Designing a Minibinder Against a Phage Head Closure Protein

The exposed edge of a β-sheet poses a particular chemical problem. Its backbone amides and carbonyls are already satisfied by water, so a binder must replace those hydrogen bonds with well-aligned ones of its own while accommodating the nonpolar and charged side chains nearby. The site studied here, on a phage head closure protein from Nisaea, offered such a strand, flanked by loops.

Target sequence: MQRIAAGDLTSRIIIEQKAQTPRATGPGYTESWTEWGRLAAKVHPASGQERFEADQVQDRALYRFTVRRRTDLTADMRIRWNDEIYNIRFIGLTARTEQFMTIDAERGELD

Starting binder sequence: GYIADFKVKGIPYRITADDKDELSDALELIIKRYPDVSKDFSADELSSKYSLPDLQITITKVD

Predicted structure:
């Protein structure tokens, strides 16, 4: 049985947060992504090849980012790693890895 | 095993556990923030859910 150690978090990822501010002039909003923080992470593809049955959707790379546990992430955040964008699907917790958590995220489509 | 699903600040969280005791231990990460979440649940109510003012948790037994 494998354990996760802090030294296994050898990648650096950037957490970006959407900033949406009404313009003082002009209609609409200014929308941008700002760097919220940087985290050490272990990055690996979430398994992958059971797209064999009735694939309802399937077509996207799901990645798992293991980071130290925290509770301050919000739904307006995304991950940038290796110049790619990953959209957060959910955060996974277990008692066996109480120091850590996983972020399962789908690689986003580039513009 | 068990899965507990809930949301915090709009982000879905998923706890996975092999048994009820492990599930309870993992939920403690949330309980310290929301003391009322430690409502009693039994192993026999495997699909039970309970709600708190600010947090709703759905628990599902899976195999």
């Amino acid at each position: 049985m494998q354990r996760i150690a802090a030294g296994d978090l050898t990648s650096r990822i950037i957490i970006e947060q959407k900033a949406q501010t009404p313009r003082a002039t002009g209609p609409g909003y200014t929308e941008s992504w700002t760097e919220w923080g940087r985290l050490a992470a272990k990055v690996h593809p979430a398994s992958g090849q059971e797209r064999f049955e009735a694939d309802q959707v399937q077509d996207r790379a799901l990645y798992r980012f293991t980071v130290r546990r925290r509770t301050d992430l919000t739904a307006d955040m995304r991950i940038r790693w290796n110049d790619e964008i990953y959209n957060i699907r959910f955060i996974g917790l277990t008692a066996r890895t109480e120091q850590f958590m996983t972020i399962d995220a789908e690689r986003g489509e580039l513009d | 095993g068990y899965i507990a699903d809930f949301k915090v600040k709009g982000i879905p969280y998923r706890i996975t556990a092999d048994d009820k005791d492990e599930l309870s231990d993992a939920l403690e990460l949330i309980i310290k923030r929301y003391p009322d979440v430690s409502k009693d649940f039994s192993a026999d109510e495997l699909s039970s859910k309970y709600s708190l003012p600010d947090l709703q948790i759905t628990i599902t037994k899976v195999d």

Nothing was measured in the laboratory; all structures and effects on binding were computed.

In the starting model, the second strand of the 63-residue binder paired with the backbone of target Ile91 and Leu93. At one end, binder Lys9 and Ile11 met the target loop around Thr74 and Ala75. At the other, binder Asp18 and Glu22 formed salt bridges with target Arg96. Each design was made from the best sequence found up to that point, called the parent sequence, and all mutations were in the binder.

Design 1. Arg14 to Glu and Ile15 to Leu altered the pairing strand. Arg14 had made backbone hydrogen bonds with target Ile91 and Leu93, and Ile15 had rested against that same leucine. The result was a large predicted loss, and the parent sequence was kept. The variant could not be placed reliably on the target. Glutamate and leucine may have favored the strand conformation less than the residues they replaced, but their effects could not be separated here.

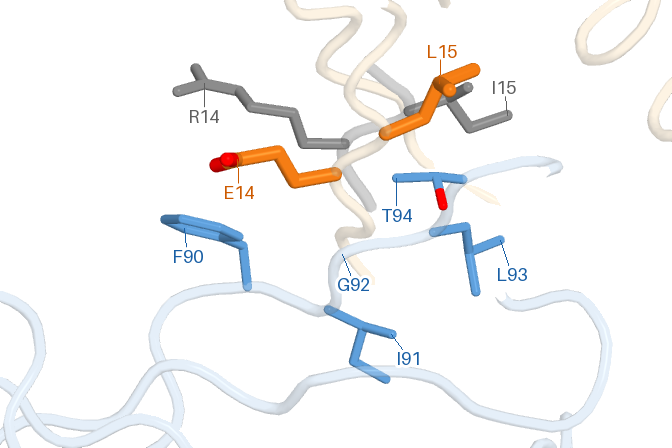
Arg14 to Glu and Ile15 to Leu, overlaid on the parent pose beside target Phe90 to Thr94, with old side chains gray, new ones orange and target residues blue. The close-ups each come from a single predicted structure, whose polar contacts are dashed; some don't hold up in repeat predictions, and the text doesn't count them.

Design 2. Asp18 to Pro and Glu22 to Asp changed both salt-bridge partners of target Arg96, one in a loop and one in the first helix. Predicted affinity decreased sharply, and no dependable binding geometry emerged. Proline removed one carboxylate and aspartate shortened the reach of the other, so together they probably loosened the hold on the arginine.

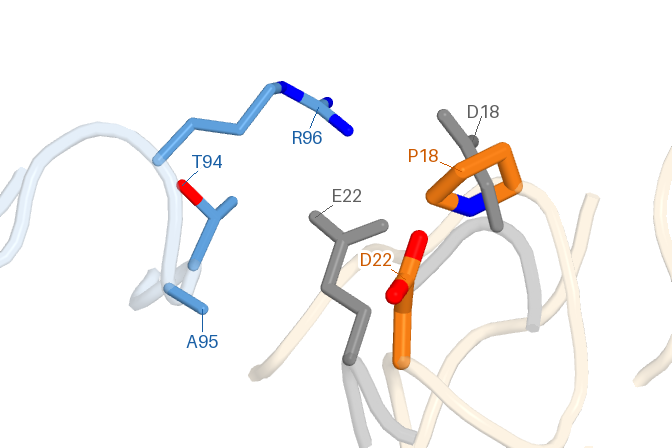
Asp18 to Pro and Glu22 to Asp, overlaid on the parent pose near target Thr94, Ala95 and Arg96.

Design 3. Glu22 to Asp was next combined with Lys49 to Leu. Glu22 had paired with target Arg96, whereas Lys49, in the third strand, had made no lasting contact with the target. This design underperformed badly in silico, and its position on the target was uncertain. An acid one methylene too short was a plausible cause, although the leucine could have affected the binder's own fold.

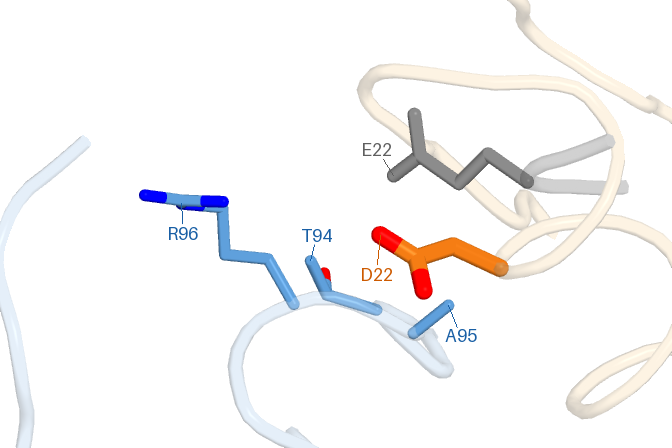
Glu22 to Asp with target Thr94, Ala95 and Arg96.

Design 4. Asp18 to Leu, made alone, replaced a carboxylate paired with target Arg96 by a hydrocarbon of similar shape. The variant was a far poorer predicted binder, with no well-defined complex. At this stage the interface apparently either needed that salt bridge or could not tolerate a bulky nonpolar group in the loop.

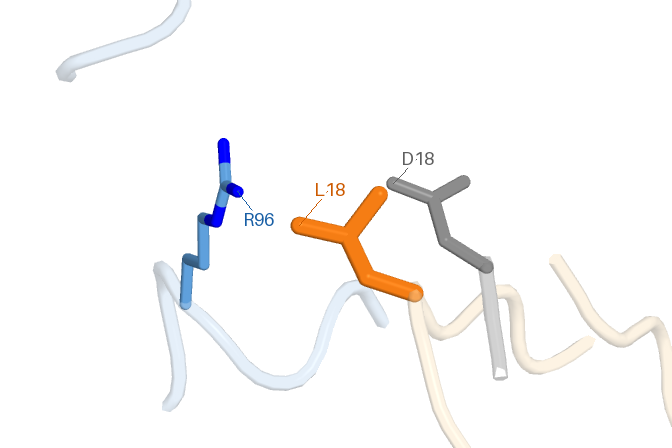
Asp18 to Leu beside target Arg96.

Design 5. Asp25 to Ile changed a residue of the first helix that had only grazed target Ala95. Predicted affinity was essentially unchanged, and the starting sequence remained the parent. The isoleucine did settle against the alanine, but so small a nonpolar contact probably added little.

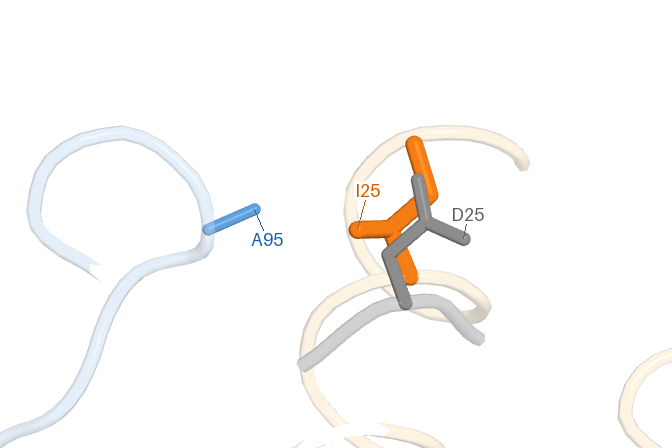
Asp25 to Ile beside target Ala95.

Design 6. Ile11 to Arg and Arg14 to Pro both fell in the pairing strand. Ile11 had nestled among target Leu73, Thr74, Ala75 and Ile91, and the Arg14 backbone had bonded to target Ile91 and Leu93. The pair was expected to hurt binding severely, and it yielded no trustworthy pose. Either mutation might have sufficed: arginine brought a charge to a largely nonpolar patch, and proline lacked the amide hydrogen used in strand pairing.

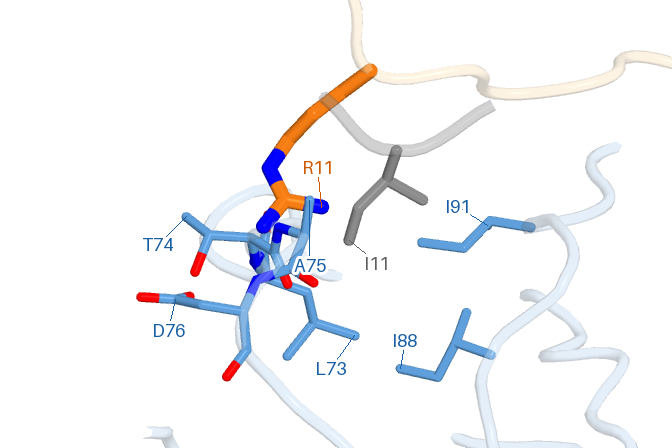
Ile11 to Arg, overlaid on the parent pose among target Leu73 to Asp76, Ile88 and Ile91.

Design 7. Ile11 to Val trimmed the side chain in that same patch. Pro12 to Glu replaced a residue that had leaned on target Phe90 and made a backbone hydrogen bond with target Ile91. A large predicted gain followed, and both mutations entered the parent sequence. The binder shifted, so that Val11 touched target Ala75, Ile88 and Ile91, and the Glu12 backbone bonded to target Arg89 as well as Ile91. Binder Lys9 let go of the target loop, while binder Arg33 reached target Asp72 and Thr74, and binder Tyr34 also met that threonine. The amide hydrogen gained by replacing proline probably extended the strand pairing, and the smaller valine may have permitted the new seating, but neither effect was isolated.

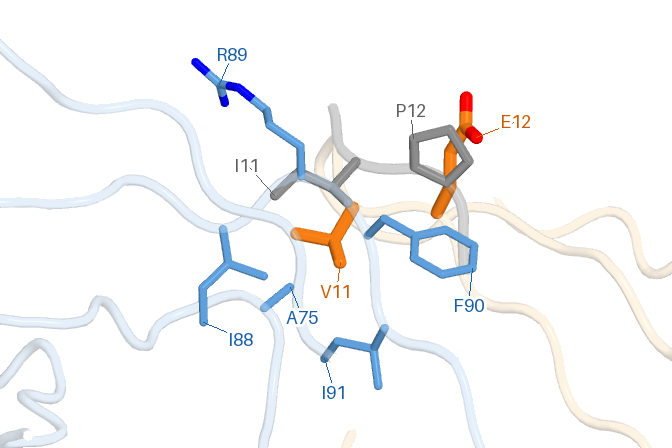
Ile11 to Val and Pro12 to Glu with target Ala75 and Ile88 to Ile91, the earlier binder overlaid on the new pose.

Design 8. Val11 to Ile restored the original residue where valine had touched target Ala75, Ile88 and Ile91. Arg33 to Phe replaced the helix residue lying against target Asp72 and Thr74. Predicted affinity decreased greatly, and neither mutation was kept. Ile11 reached target Thr74 but not Ile88, and Phe33 lay against target Arg69 and Thr71. Binder Glu12 gained contact with target Phe90, but binder Ile30 left target Thr71, and binder Tyr34 lost both target Thr74 and a hydrogen bond to the Ala75 backbone. One or both mutations seemed to have unseated the helix end from the target loop.

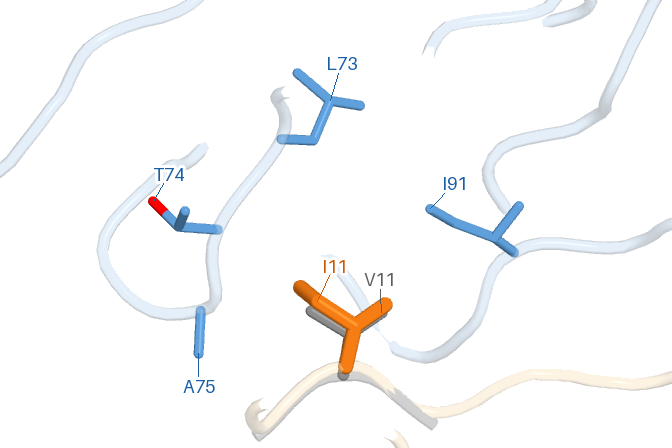
Val11 to Ile with target Leu73, Thr74, Ala75 and Ile91, the earlier binder overlaid on the new pose.

Design 9. Ala26 to Asp placed a carboxylate on the first helix, where a methyl group had touched target Ala95. The variant outperformed its parent in silico and replaced it. Asp26 formed salt bridges with target Arg69 and Arg96 and lay against target Leu93. Binder Thr16 also gained contact with target Thr94, and binder Asp18 and Glu22 gained hydrogen bonds to target Thr97 and the Arg96 backbone, respectively. The likely advantage was that one acid now engaged positive charges from two separate target loops.

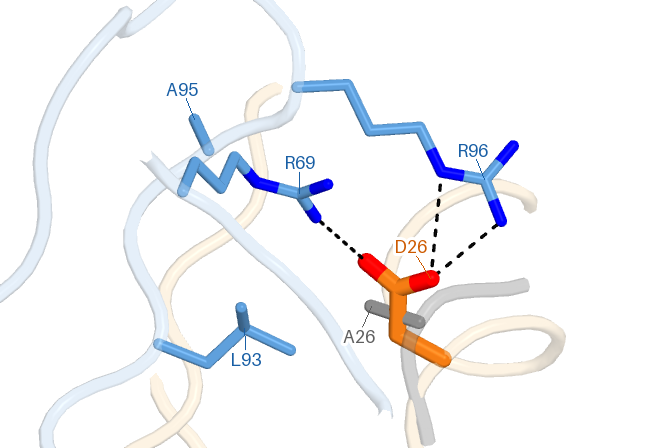
Ala26 to Asp with target Arg69, Leu93, Ala95 and Arg96.

Design 10. Ile15 to Leu was made alone, at the strand position resting on target Leu93. It was predicted to be about neutral and was not carried forward. Leucine kept the same contact, and binder Glu12 picked up one with target Phe90. Either aliphatic isomer evidently fitted, which cast suspicion on Arg14 to Glu in design 1, although the parent sequence had changed since then.

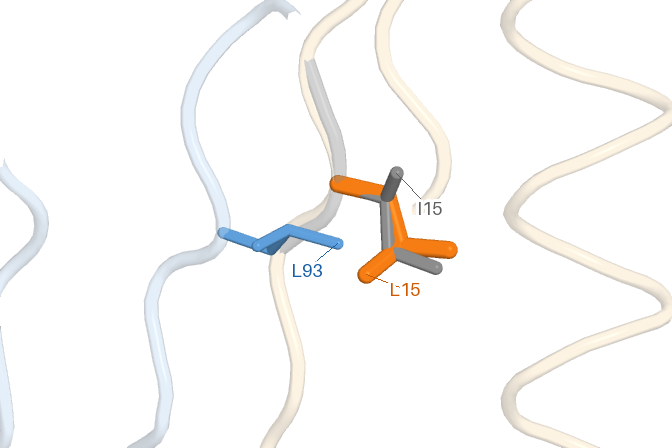
Ile15 to Leu beside target Leu93.

Design 11. Glu22 to Ile and Tyr34 to Glu altered opposite ends of the interface. Glu22 had touched target Arg96 and bonded to its backbone; Tyr34 had covered target Thr74 and Ala75 and bonded to the alanine's backbone. The predicted loss was severe, and the variant had no reliable placement. Isoleucine could make no side-chain hydrogen bond and glutamate offered no aromatic face, so either end, or both, may have come loose.

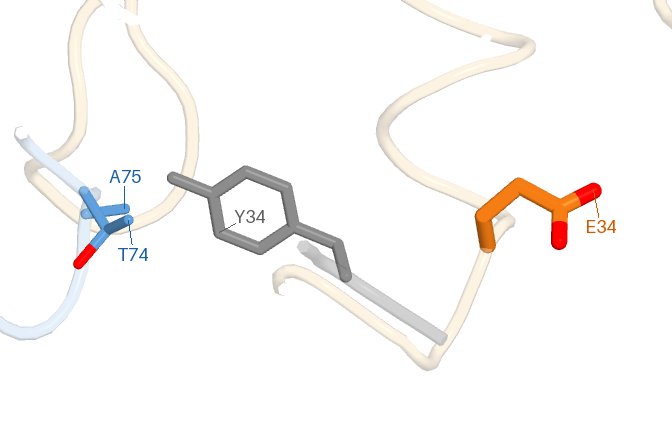
Tyr34 to Glu, overlaid on the parent pose beside target Thr74 and Ala75.

Design 12. Asp18 to Ala removed a side chain hydrogen-bonded to target Thr97, and Ser51 to Glu changed a third-strand residue with no persistent target contact. Predicted affinity increased, and both mutations joined the parent sequence. Ala18 merely brushed target Ala95 and Glu51 found no regular partner, so the contacts did not explain the gain. The contrast with design 4 suggested that Asp18 had become dispensable once Asp26 engaged target Arg96, or that alanine fitted where leucine did not.

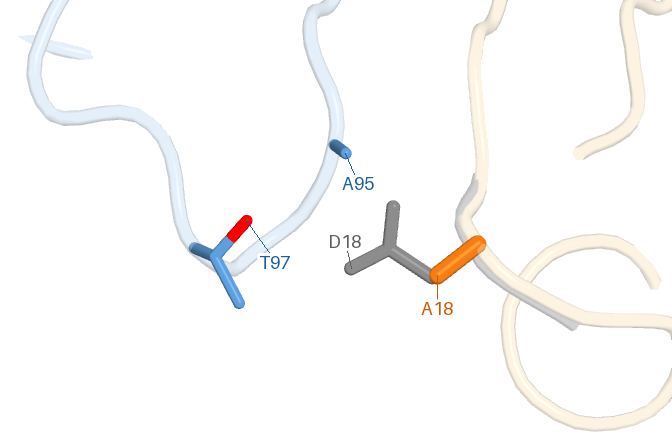
Asp18 to Ala with target Ala95 and Thr97.

Design 13. Thr16 to Tyr enlarged a strand residue that had touched target Thr94 and made backbone hydrogen bonds with target Leu93 and Ala95. The mutation was expected to hurt and was not kept. Those contacts survived, and binder Tyr13 gained a hydrogen bond to the backbone of target Leu73, but binder Ile30 parted from target Thr71 and Leu93. The larger ring may have tilted the binder at the expense of helix packing.

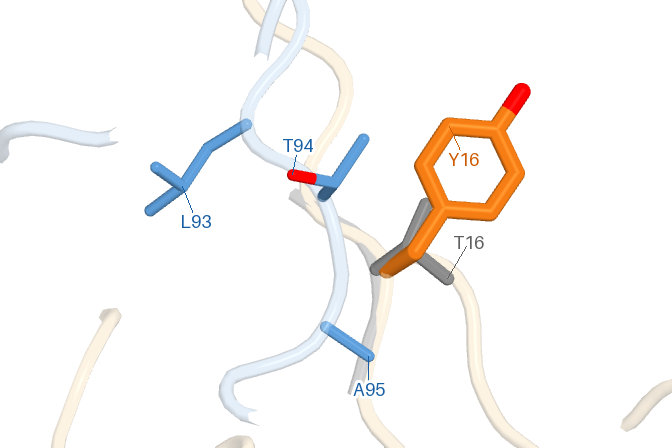
Thr16 to Tyr with target Leu93, Thr94 and Ala95.

Design 14. Ala18 to Asn put an amide in the loop, where alanine had scarcely reached target Ala95. The variant was a poorer predicted binder, so alanine stayed. Asn18 recovered the hydrogen bond to target Thr97, while binder Leu29 lost contact with target Thr71. A hydrogen bond competing with water was probably worth too little to offset the lost packing.

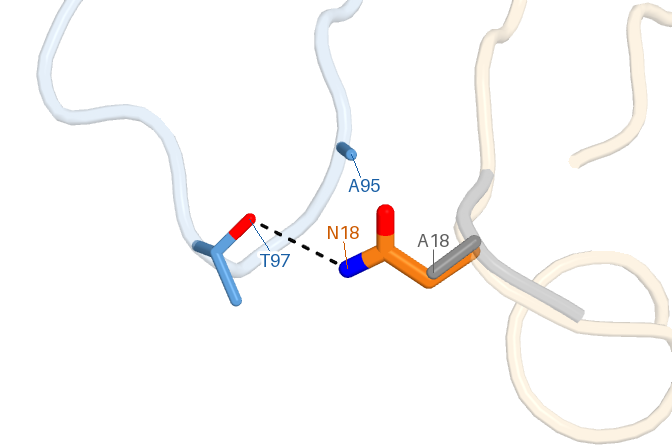
Ala18 to Asn with target Ala95 and Thr97.

Design 15. Tyr13 to Arg exchanged an aromatic residue lying on target Ile91 for a flexible cation. It underperformed in silico by a wide margin. Arg13 still touched the isoleucine and added a hydrogen bond to the backbone of target Leu73, so the contacts alone did not account for the result. Partly burying a charge in place of a ring was a plausible cost.

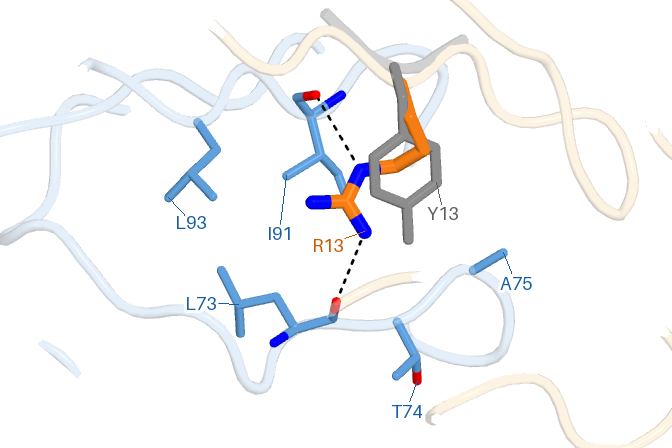
Tyr13 to Arg with target Leu73 to Ala75, Ile91 and Leu93.

Design 16. Glu12 to Gln and Arg14 to Tyr changed two residues whose backbones together had paired with target Arg89, Ile91 and Leu93; Arg14 had also lain across target Phe90. Predicted affinity decreased, and the parent sequence stood. The pairing persisted and both new side chains touched the phenylalanine, but binder Ile30 lost target Thr71 and Leu93. The cause may have been this looser helix packing or the removal of a negative charge near target Arg89.

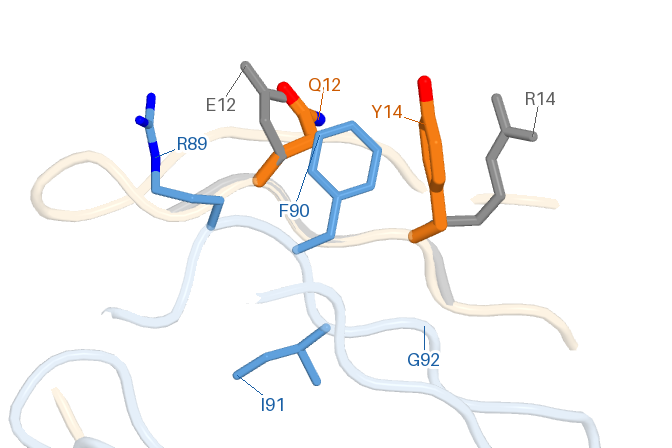
Glu12 to Gln and Arg14 to Tyr with target Arg89 to Gly92.

Design 17. Glu12 to Met was combined with Asp25 to Gly. Glu12 had paired with the backbone of target Arg89 and Ile91, and Asp25 had made only glancing contact with target Arg96. The outcome was a predicted loss. Met12 kept the backbone bonds and added contact with target Phe90, while Gly25 remained marginal. With no contact lost, the explanation may have lain in the two missing negative charges or in glycine's tendency to destabilize helices.

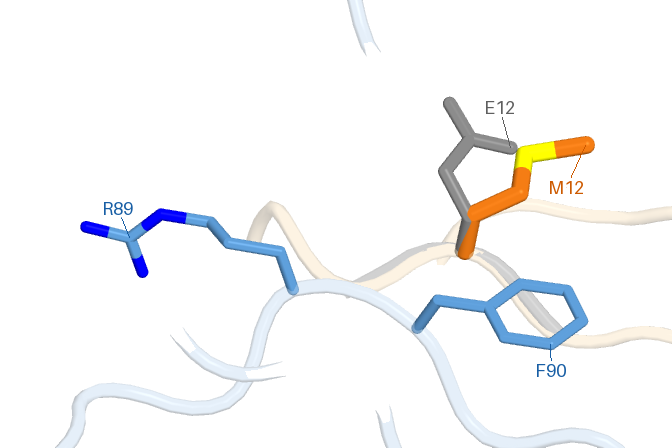
Glu12 to Met with target Arg89 and Phe90.

Design 18. Ala17 to Tyr and Asp25 to Glu enlarged two residues that had only skimmed target Ala95 and Arg96, respectively. The variant was a much poorer predicted binder, and no credible complex was obtained. Because position 25 had earlier tolerated isoleucine, crowding by the tyrosine seemed the likelier cause, though it was not tested alone.

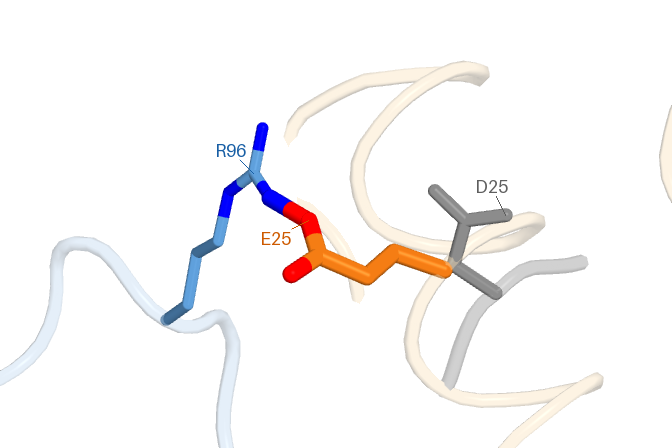
Asp25 to Glu beside target Arg96.

Design 12 was the best overall. It carried Ile11 to Val, Pro12 to Glu, Asp18 to Ala, Ala26 to Asp and Ser51 to Glu, and it was a far better predicted binder than the starting design, with a confidently modelled interface.

Final binder sequence: GYIADFKVKGVEYRITAADKDELSDDLELIIKRYPDVSKDFSADELSSKYELPDLQITITKVD

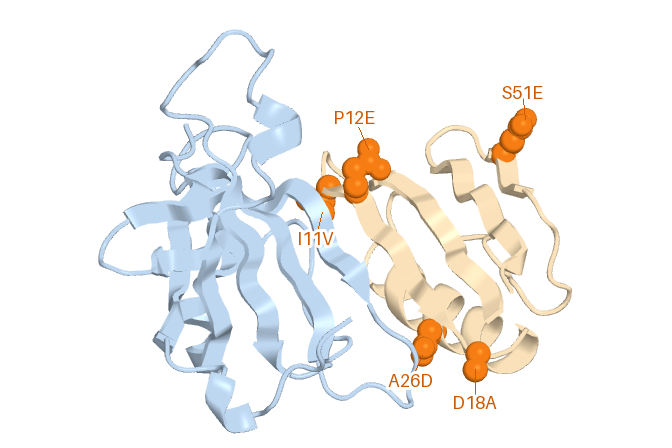
The whole final complex, with the target pale blue, the binder pale orange and side chains that differ from the start shown as orange spheres.

The predictions favored a binder whose strand paired with target Arg89 through Ala95, using the backbone of binder positions 12, 14 and 16, held best by glutamate, arginine and threonine. The intervening residues covered the target's nonpolar surface: valine at 11 near target Ala75 and Ile88, tyrosine at 13 on target Ile91, and isoleucine or leucine at 15 on target Leu93. On the helix, the preferred arrangement put aspartate at 26 between target Arg69 and Arg96, with glutamate at 22 also reaching the latter. Aliphatic side chains at binder positions 29 and 30, with Arg33 and Tyr34, held the target loop from Thr71 to Ala75. Once Asp26 was present, a small alanine suited position 18.

The predictions disfavored a positive charge at position 13 and a bulky ring at 16. Less certainly, since these mutations came in pairs, they also argued against proline in the pairing strand, a charge at 11, bulk at 17, and replacement of Glu22, Arg33 or Tyr34. An added contact brought no predicted gain when the binder's helix also lost its packing against the target loop.